# Tuning a nanobody against a Bifidobacterium DUF4176 protein

The target is a DUF4176 domain-containing protein from Bifidobacterium.

Target sequence: MKQSEQNSIKSEDTILPLGSVVKTRRDPGTLLVIIARAPLTVMHGTTGYFDYGAVQFPYGMTDPAKIVFFNRQDVTEMVFMGYINAEELSYERRFDEVTKSTSYPHLHL

The binder, a 115-residue nanobody, starts as: QLQLVESGGGLVQAGGSMRLSCAASRNIRDLQLGWHRQAPGKQRELVAKIFQEQAAAADSVKGRFTISRDNTKNTVYLQMNSLKVEDTAVYYCAAYPRYKVKRYWGQGTQVTVSS

Computed backbone of the complex, before any changes:
């Protein structure tokens, strides 16, 4: 019970490193390489941010208009974790605090 | 589903060493694993993180703490060297399943560093 209750209370995921390769529920047959975190974009006339911007593996950014935006909750699998070091861990720790301080809304699919 | 049990904490003098263990109830090969700590009156903070061949420790403990794992024992470790009084905290093991974003936590183990 305590472990289950703690897991529920702390269900937030840590932002993934740049270069991580993931799958999402919207397009489960596509591997996406994370190239941006907290990118700004426009959805339905509203400027806001997603957790991630990504490009299709193995092609990368052939067209900036094809960047795919999504959030941690949209990820169904991490196939590869990008590079981590102390600086990356510090960034991950501060991500939610910094993004909550912005005036831009957190967009959702 | 996944249970994590920390052990190895206790009282240690400053400058000393201690190794924490976290036993998992199932295979950890494809899990993202980490150690966090919470000192009195402070927020819980990530100390070290490991996934497959990649591991890192936070700046506050870099060069002193090392995370490692033994997949055959389903156990993740935190080796703590050159301990300081400010390392006093409850240390928690954490894991993510590969597909789901929910994090699992252990119950924690107390580390107390005396001067």
């Amino acid at each position: 019970m305590k472990q289950s209750e703690q897991n529920s209370i702390k269900s937030e995921d840590t932002i993934l490193p740049l270069g991580s390769v993931v799958k999402t529920r919207r397009d489960p047959g596509t591997l996406l390489v994370i190239i941006a975190r907290a990118p700004l974009t426009v959805m339905h006339g509203t400027t806001g941010y997603f957790d991630y911007g990504a490009v299709q593996f193995p092609y990368g950014m052939t067209d900036p208009a094809k960047i795919v935006f999504f959030n941690r909750q949209d990820v169904t699998e991490m196939v590869f974790m990008g590079y981590i070091n102390a600086e990356e861990l510090s960034y991950e720790r501060r991500f939610d605090e910094v993004t909550k301080s912005t005036s831009y809304p957190h967009l959702h699919l | 589903q996944l249970q994590l049990v920390e052990s190895g904490g206790g009282l240690v003098q400053a400058g000393g060493s201690m190794r924490l263990s976290c036993a998992a109830s199932r295979n950890i090969r494809d899990l993202q694993l980490g150690w966090h700590r919470q000192a009195p009156g402070k927020q819980r903070e990530l100390v070290a993180k490991i996934f497959q061949e990649q591991a890192a420790a936070a700046d506050s403990v870099k060069g002193r703490f090392t995370i490692s794992r033994d997949n055959t024992k389903n156990t993740v470790y935190l080796q703590m060297n050159s301990l300081k009084v400010e390392d006093t905290a409850v240390y928690y093991c954490a894991a993510y399943p590969r597909y789901k974003v929910k994090r699992y936590w252990g119950q924690g183990t107390q580390v107390t560093v005396s001067s």

The target's site spans a loop around Asp13 and Thr14, a strand from Thr76 to Phe80, a loop from Met81 to Asn85, and a helix bearing Leu89 and Glu92. Numbering is sequential along each chain and follows no antibody scheme.

Nothing here is measured: every structure and outcome is a prediction. Each mutant is built from, and compared with, the best design so far, called the template.

## Ala56 to Gln, Val101 to Lys

Q: What verdict would you give glutamine in place of Ala56 with lysine in place of Val101?

A: Unfavourable; predicted binding goes down. Ala56 nestles against target Ile84, Asn85 and Leu89, and Val101 against target Asp13. The mutant cannot be placed reliably. Glutamine may crowd its spot, but either edit could be responsible.

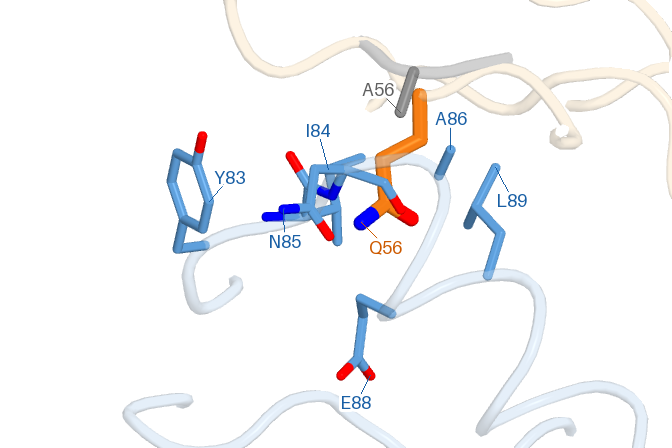
Glutamine in place of Ala56, overlaid on the template's pose near target Ile84, Asn85 and Leu89 (old side chain gray, new orange, target blue). Here and below, any dashes link polar atoms that lie close in one sampled model; the description keeps to bonds found in a majority of the models.

## Val101 to Met, Arg103 to Leu

Q: What's the binding verdict on methionine in place of Val101 with leucine in place of Arg103?

A: Indifferent: no real change is predicted, so the template stays. Position 101 trades target Asp13 for Met78, while position 103 loses its hydrogen bond to target Thr14 and only grazes Asn7. Gains and losses may cancel.

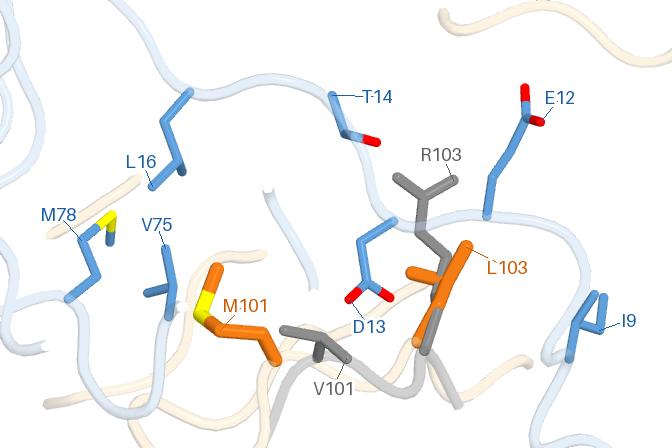
Methionine and leucine in place of Val101 and Arg103, near target Asp13, Thr14 and Met78.

## Tyr99 to Asp, Tyr104 to Ile

Q: With aspartate in place of Tyr99 and isoleucine in place of Tyr104, does the mutant retain less affinity than the template?

A: No, predicted affinity is about the same, and neither edit is kept. The binder shifts, and Asp99 merely brushes target Thr76, whereas Tyr99 rests on target Glu77. Position 104 makes no lasting contact either way, so neither ring seems essential.

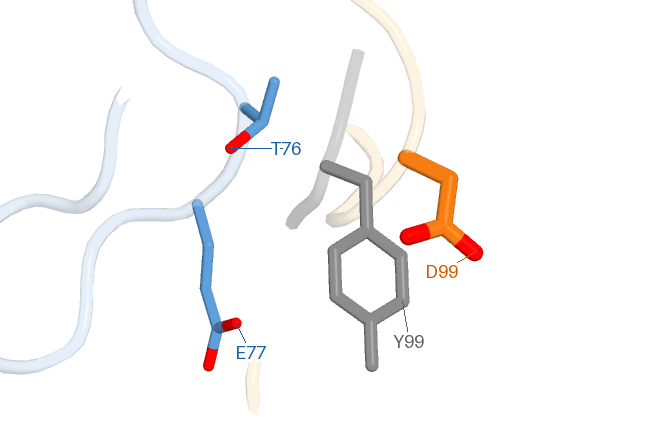
Aspartate in place of Tyr99, beside target Thr76 and Glu77.

## Lys49 to Ile, Arg98 to Trp

Q: Consider isoleucine in place of Lys49 with tryptophan in place of Arg98. Does the pair raise, lower or preserve binding?

A: It lowers predicted binding sharply, leaving no convincing pose. In the template, Lys49 forms a salt bridge with target Glu92, and Arg98 another with target Glu77. Neutral replacements can supply neither, which plausibly explains the drop.

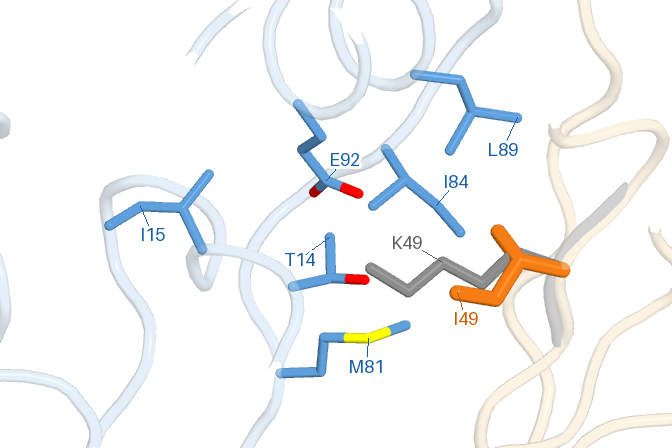
Isoleucine in place of Lys49, overlaid on the template's pose near target Leu89 and Glu92.

## Gln32 to Val, Gln54 to Asn

Q: Is complex formation favoured or disfavoured by valine in place of Gln32 with asparagine in place of Gln54?

A: Favoured, in the prediction, and this mutant becomes the template. Asn54 keeps the hydrogen bonds to the target backbone at Met81 and Gly82 and adds one at Ile84. The shorter amide may fit this loop better, though Val32, lightly touching target Met78, could contribute. The binder shifts, and Arg98 loses its salt bridge.

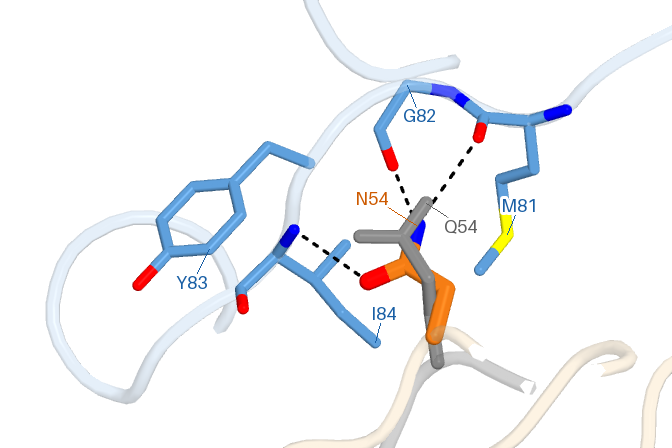
Asparagine in place of Gln54, beside target Met81, Gly82, Tyr83 and Ile84.

## Phe51 to His

Q: Weaker or stronger: the binder with histidine in place of Phe51?

A: Neither, as modelled, so Phe51 stays. Phenylalanine lies against target Met78 and Met81, while histidine holds only Met81. Elsewhere, Arg98 loses hydrogen bonds to the target backbone and Tyr99 gains contact with target Thr76. A smaller ring seems tolerable.

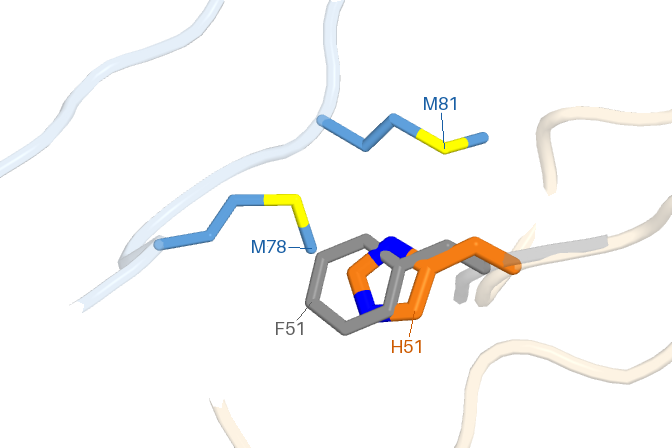
Histidine in place of Phe51, beside target Met78 and Met81.

## Phe51 to Tyr, Val101 to Pro

Q: What verdict would you give tyrosine in place of Phe51 with proline in place of Val101?

A: Favourable; computed binding goes up, and both edits join the template. Tyr51 adds target Phe80 to the two methionine contacts. Position 101 has no steady contact before or after, but proline may stiffen CDR3, where Lys100 gains a backbone hydrogen bond with target Thr76. Asn54 loses two hydrogen bonds, and neither edit can claim the gain alone.

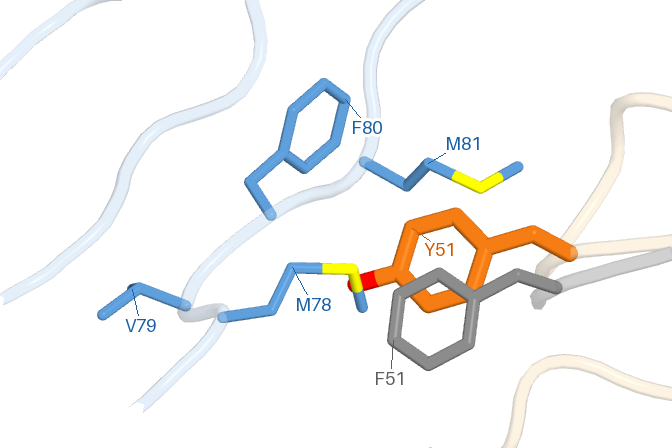
Tyrosine in place of Phe51, beside target Met78, Phe80 and Met81.

## Asn54 to Gln, Lys100 to Pro

Q: What's the binding verdict on glutamine in place of Asn54 with proline in place of Lys100?

A: Indifferent: predicted binding hardly moves, and the template stands. Proline gives up Lys100's contacts, including a salt bridge to target Asp13. In possible compensation, the binder shifts, Gln54 adds a hydrogen bond to target Gly82, and Tyr96 meets target Leu16 and Met78.

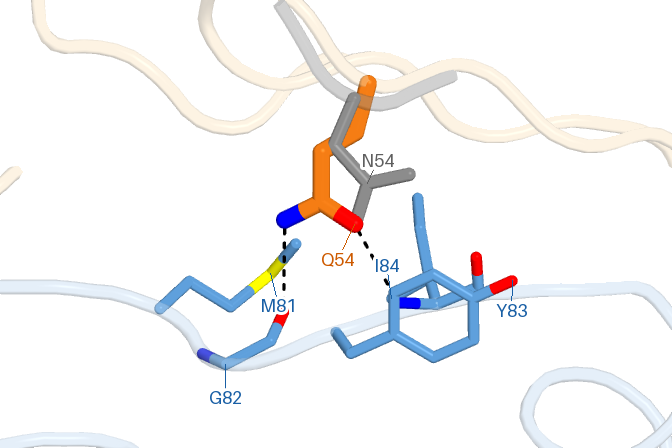
Glutamine in place of Asn54, beside target Gly82, Tyr83 and Ile84.

## Tyr51 to Ile, Ala56 to Ile

Q: With isoleucine in place of both Tyr51 and Ala56, does the mutant retain less affinity than the template?

A: Yes, far less by prediction, and no dependable pose emerges. Position 51 loses the ring that covers target Met78, Phe80 and Met81, while position 56 gains bulk beside target Ile84, Asn85 and Leu89. Either could spoil the fit.

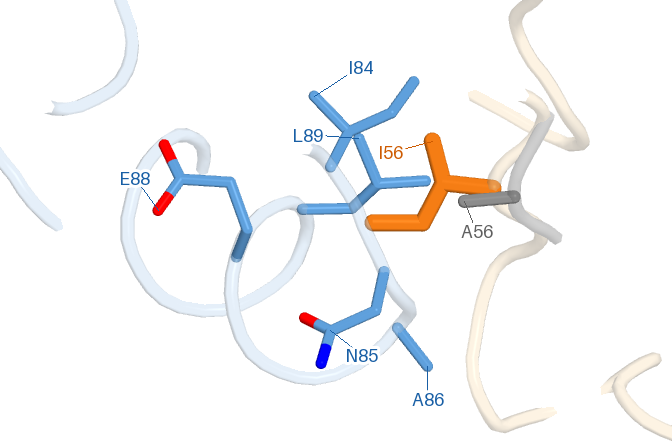
Isoleucine in place of Ala56, overlaid on the template's pose near target Ile84, Asn85 and Leu89.

## Lys49 to Phe, Asn54 to Phe

Q: Consider phenylalanine in place of both Lys49 and Asn54. Does it raise, lower or preserve binding?

A: It greatly lowers expected binding, and the binder's placement becomes uncertain. Phenylalanine can reproduce neither Lys49's salt bridge to target Glu92 nor Asn54's hydrogen bond to the backbone of target Ile84. Both losses may matter.

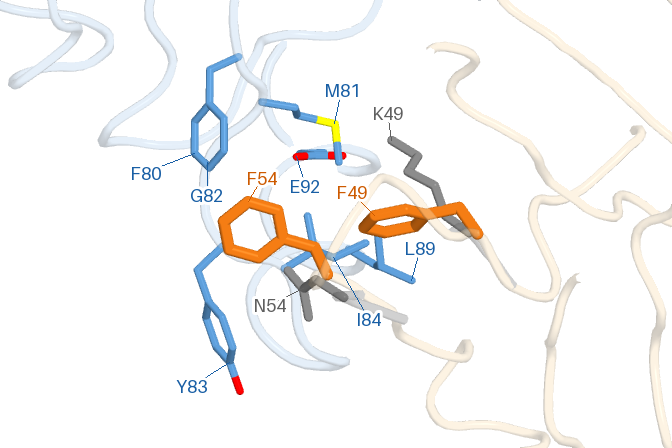
Phenylalanine in place of Lys49 and Asn54, overlaid on the template's pose near target Tyr83, Ile84 and Glu92.

## Lys49 to Ile

Q: Is complex formation favoured or disfavoured by isoleucine in place of Lys49 alone?

A: Strongly disfavoured, as computed, with no credible pose. Lysine lays its long chain against target Met81, Ile84 and Leu89 and pairs its charged tip with Glu92. Isoleucine is hydrophobic but shorter and neutral, suggesting that this position needs reach and charge.

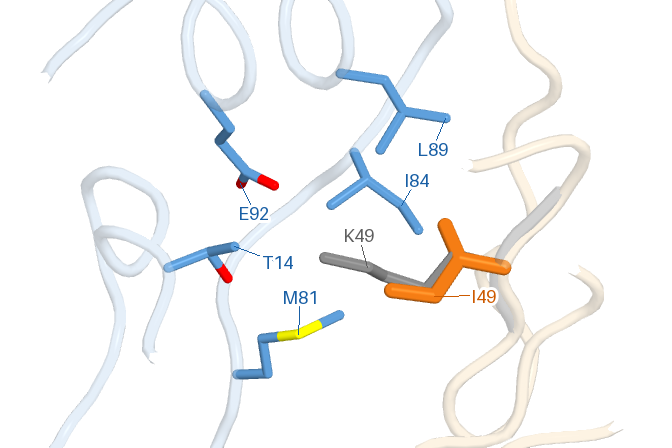
Isoleucine in place of Lys49, overlaid on the template's pose near target Met81, Ile84, Leu89 and Glu92.

## Tyr51 to His, Arg98 to Asp

Q: Weaker or stronger: the binder with histidine in place of Tyr51 and aspartate in place of Arg98?

A: Weaker, by prediction. In a shifted pose, His51 keeps both target methionines but misses Phe80. Position 98 loses its backbone hydrogen bond with target Met78 and just skims Thr76. Aspartate may also be repelled by target Glu77, though the two edits' effects cannot be separated.

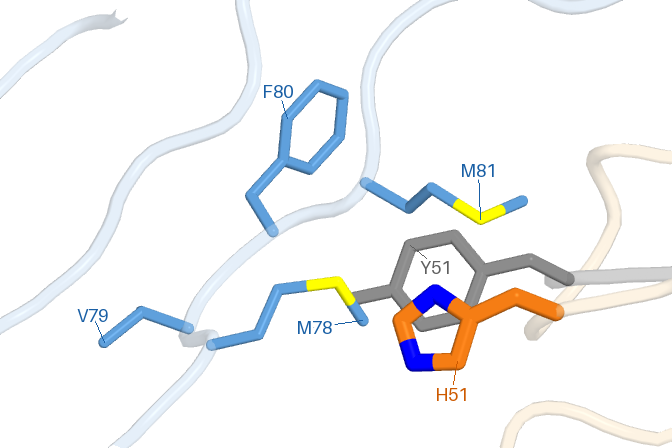
Histidine in place of Tyr51, beside target Met78, Phe80 and Met81.

## Asn54 to Phe

Q: What verdict would you give phenylalanine in place of Asn54 alone?

A: Unfavourable; modelled binding falls steeply, and no reliable pose remains. Asn54 leans on target Tyr83 and hydrogen-bonds to the backbone of Ile84. Since glutamine also works here, the target loop probably prefers an amide to a bulky nonpolar ring.

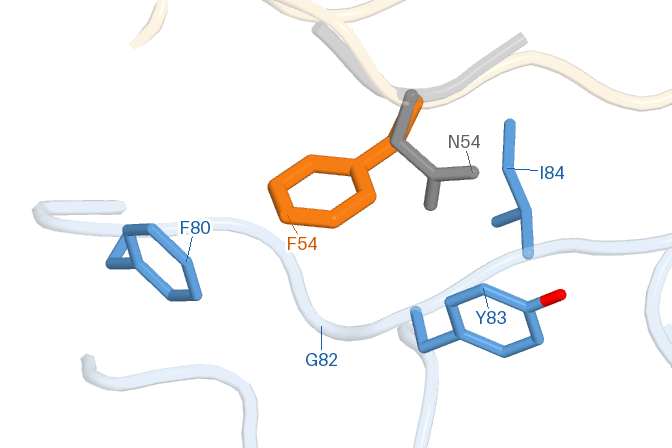
Phenylalanine in place of Asn54, overlaid on the template's pose near target Gly82, Tyr83 and Ile84.

## Val32 to Tyr, Lys49 to Trp

Q: What's the binding verdict on tyrosine in place of Val32 with tryptophan in place of Lys49?

A: Unfavourable: much weaker predicted binding, without a trustworthy pose. Val32 sits against target Met78 and Met81, where tyrosine may be too large. Losing Lys49's salt bridge to target Glu92 could also be enough by itself.

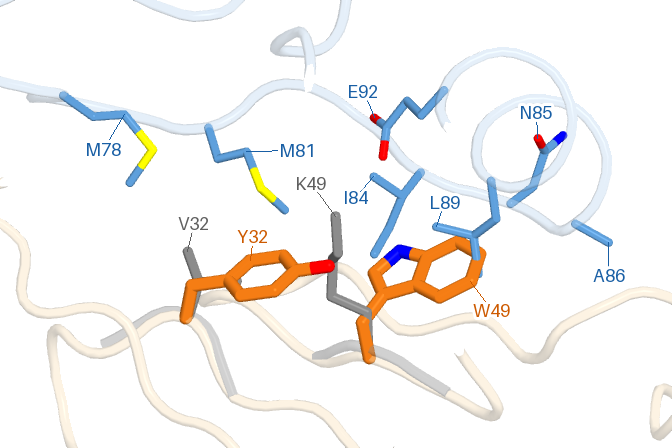
Tyrosine and tryptophan in place of Val32 and Lys49, overlaid on the template's pose near target Met78, Met81 and Glu92.

## Ala58 to Tyr, Lys100 to Leu

Q: With tyrosine in place of Ala58 and leucine in place of Lys100, does the mutant retain less affinity than the template?

A: Yes, it is predicted to retain less. Ala58 scarcely reaches target Leu89, whereas tyrosine contacts target Leu89, Ser90 and Arg93, hydrogen-bonding to the last. But Leu100 keeps only target Val75, losing the salt bridge to Asp13 and hydrogen bonds to Arg72 and Thr76. Those losses may outweigh the gains.

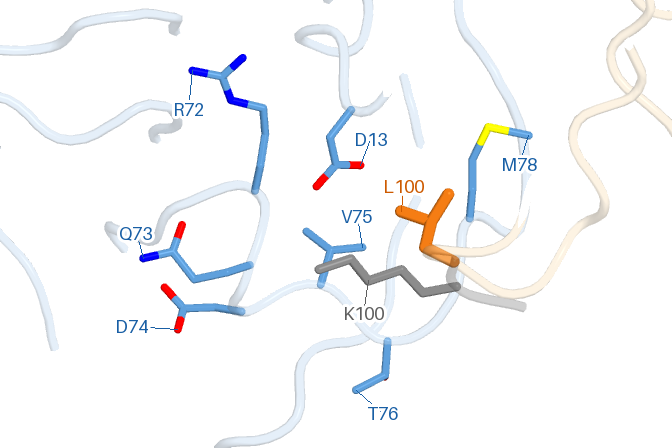
Leucine in place of Lys100, near target Asp13, Arg72, Val75 and Thr76.

## Arg103 to Leu

Q: Consider leucine in place of Arg103 alone. Does it raise, lower or preserve binding?

A: It raises predicted binding and is carried forward. Arginine contacts target Glu12, while leucine settles against Asp13 and Thr14, its backbone hydrogen-bonding to Asp13. The binder shifts, bringing Tyr96 onto target Thr14, Leu16 and Met78. The same edit earlier gave no gain alongside methionine in place of Val101, so its benefit probably depends on context.

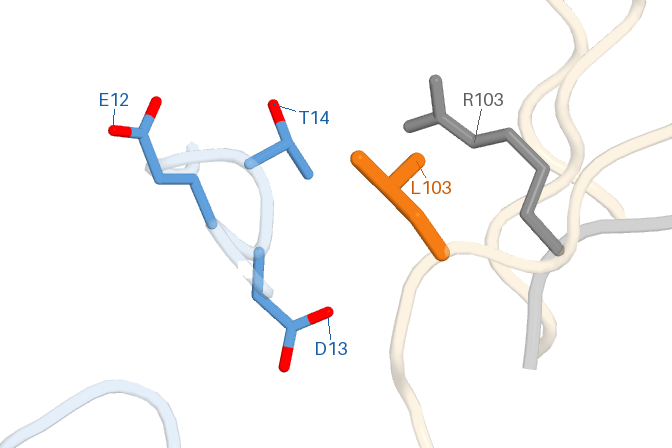
Leucine in place of Arg103, beside target Glu12, Asp13 and Thr14.

## Tyr51 to Leu, Tyr96 to Pro

Q: Is complex formation favoured or disfavoured by leucine in place of Tyr51 with proline in place of Tyr96?

A: Heavily disfavoured in the prediction, with no well-defined pose. Tyr51 covers target Phe80 and Met81, and Tyr96 covers target Thr14, Leu16 and Met78. Removing both rings probably strips away much of that packing, and proline may also distort CDR3.

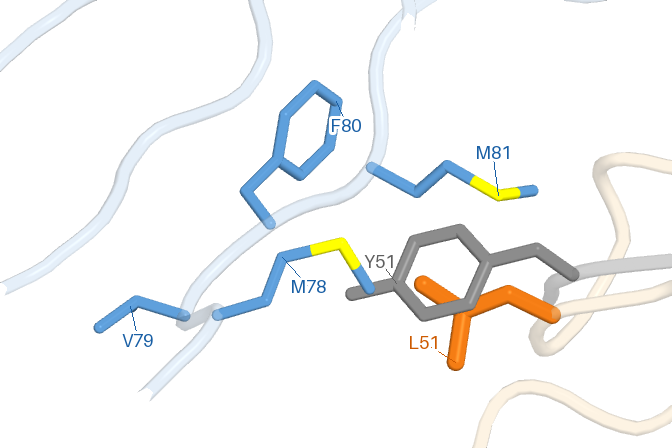
Leucine in place of Tyr51, near target Met78, Phe80 and Met81.

## What this target wants from a binder

The best design carries Val32, Tyr51, Asn54, Pro101 and Leu103. It is predicted to bind far better than the start, with a confidently modelled interface.

Final sequence: QLQLVESGGGLVQAGGSMRLSCAASRNIRDLVLGWHRQAPGKQRELVAKIYQENAAAADSVKGRFTISRDNTKNTVYLQMNSLKVEDTAVYYCAAYPRYKPKLYWGQGTQVTVSS

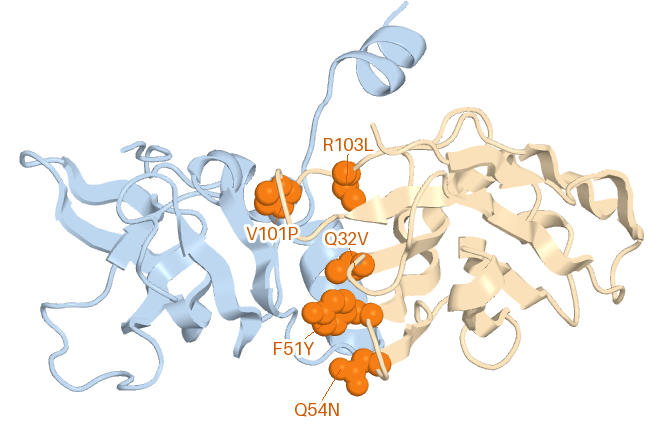
The final complex, with the target pale blue, the binder pale orange and side chains that differ from the start as orange spheres.

In the binder's CDR2, the predictions favour lysine at 49, crossing a hydrophobic patch to reach target Glu92, and an amide at 54 beside target Ile84. Single edits support both. More tentatively, they favour an aromatic ring at 51, preferably tyrosine, over target Phe80 and Met81, and a small residue at 56. Nearby, binder Val32 touches target Met81, and framework Leu46 meets target Leu89.

In CDR3, they favour leucine at 103 against target Asp13 and Thr14. Tyr96 packs against the target nearby, Arg98 pairs with target Glu77 and the Met78 backbone, and Pro101 lies along target Val75 to Glu77, though none of these three is tested alone.

The edits to avoid are hydrophobic replacements for Lys49 and phenylalanine at 54. Paired edits also caution against bulk at 56, aliphatic residues at 51, proline at 96 and negative charge at 98.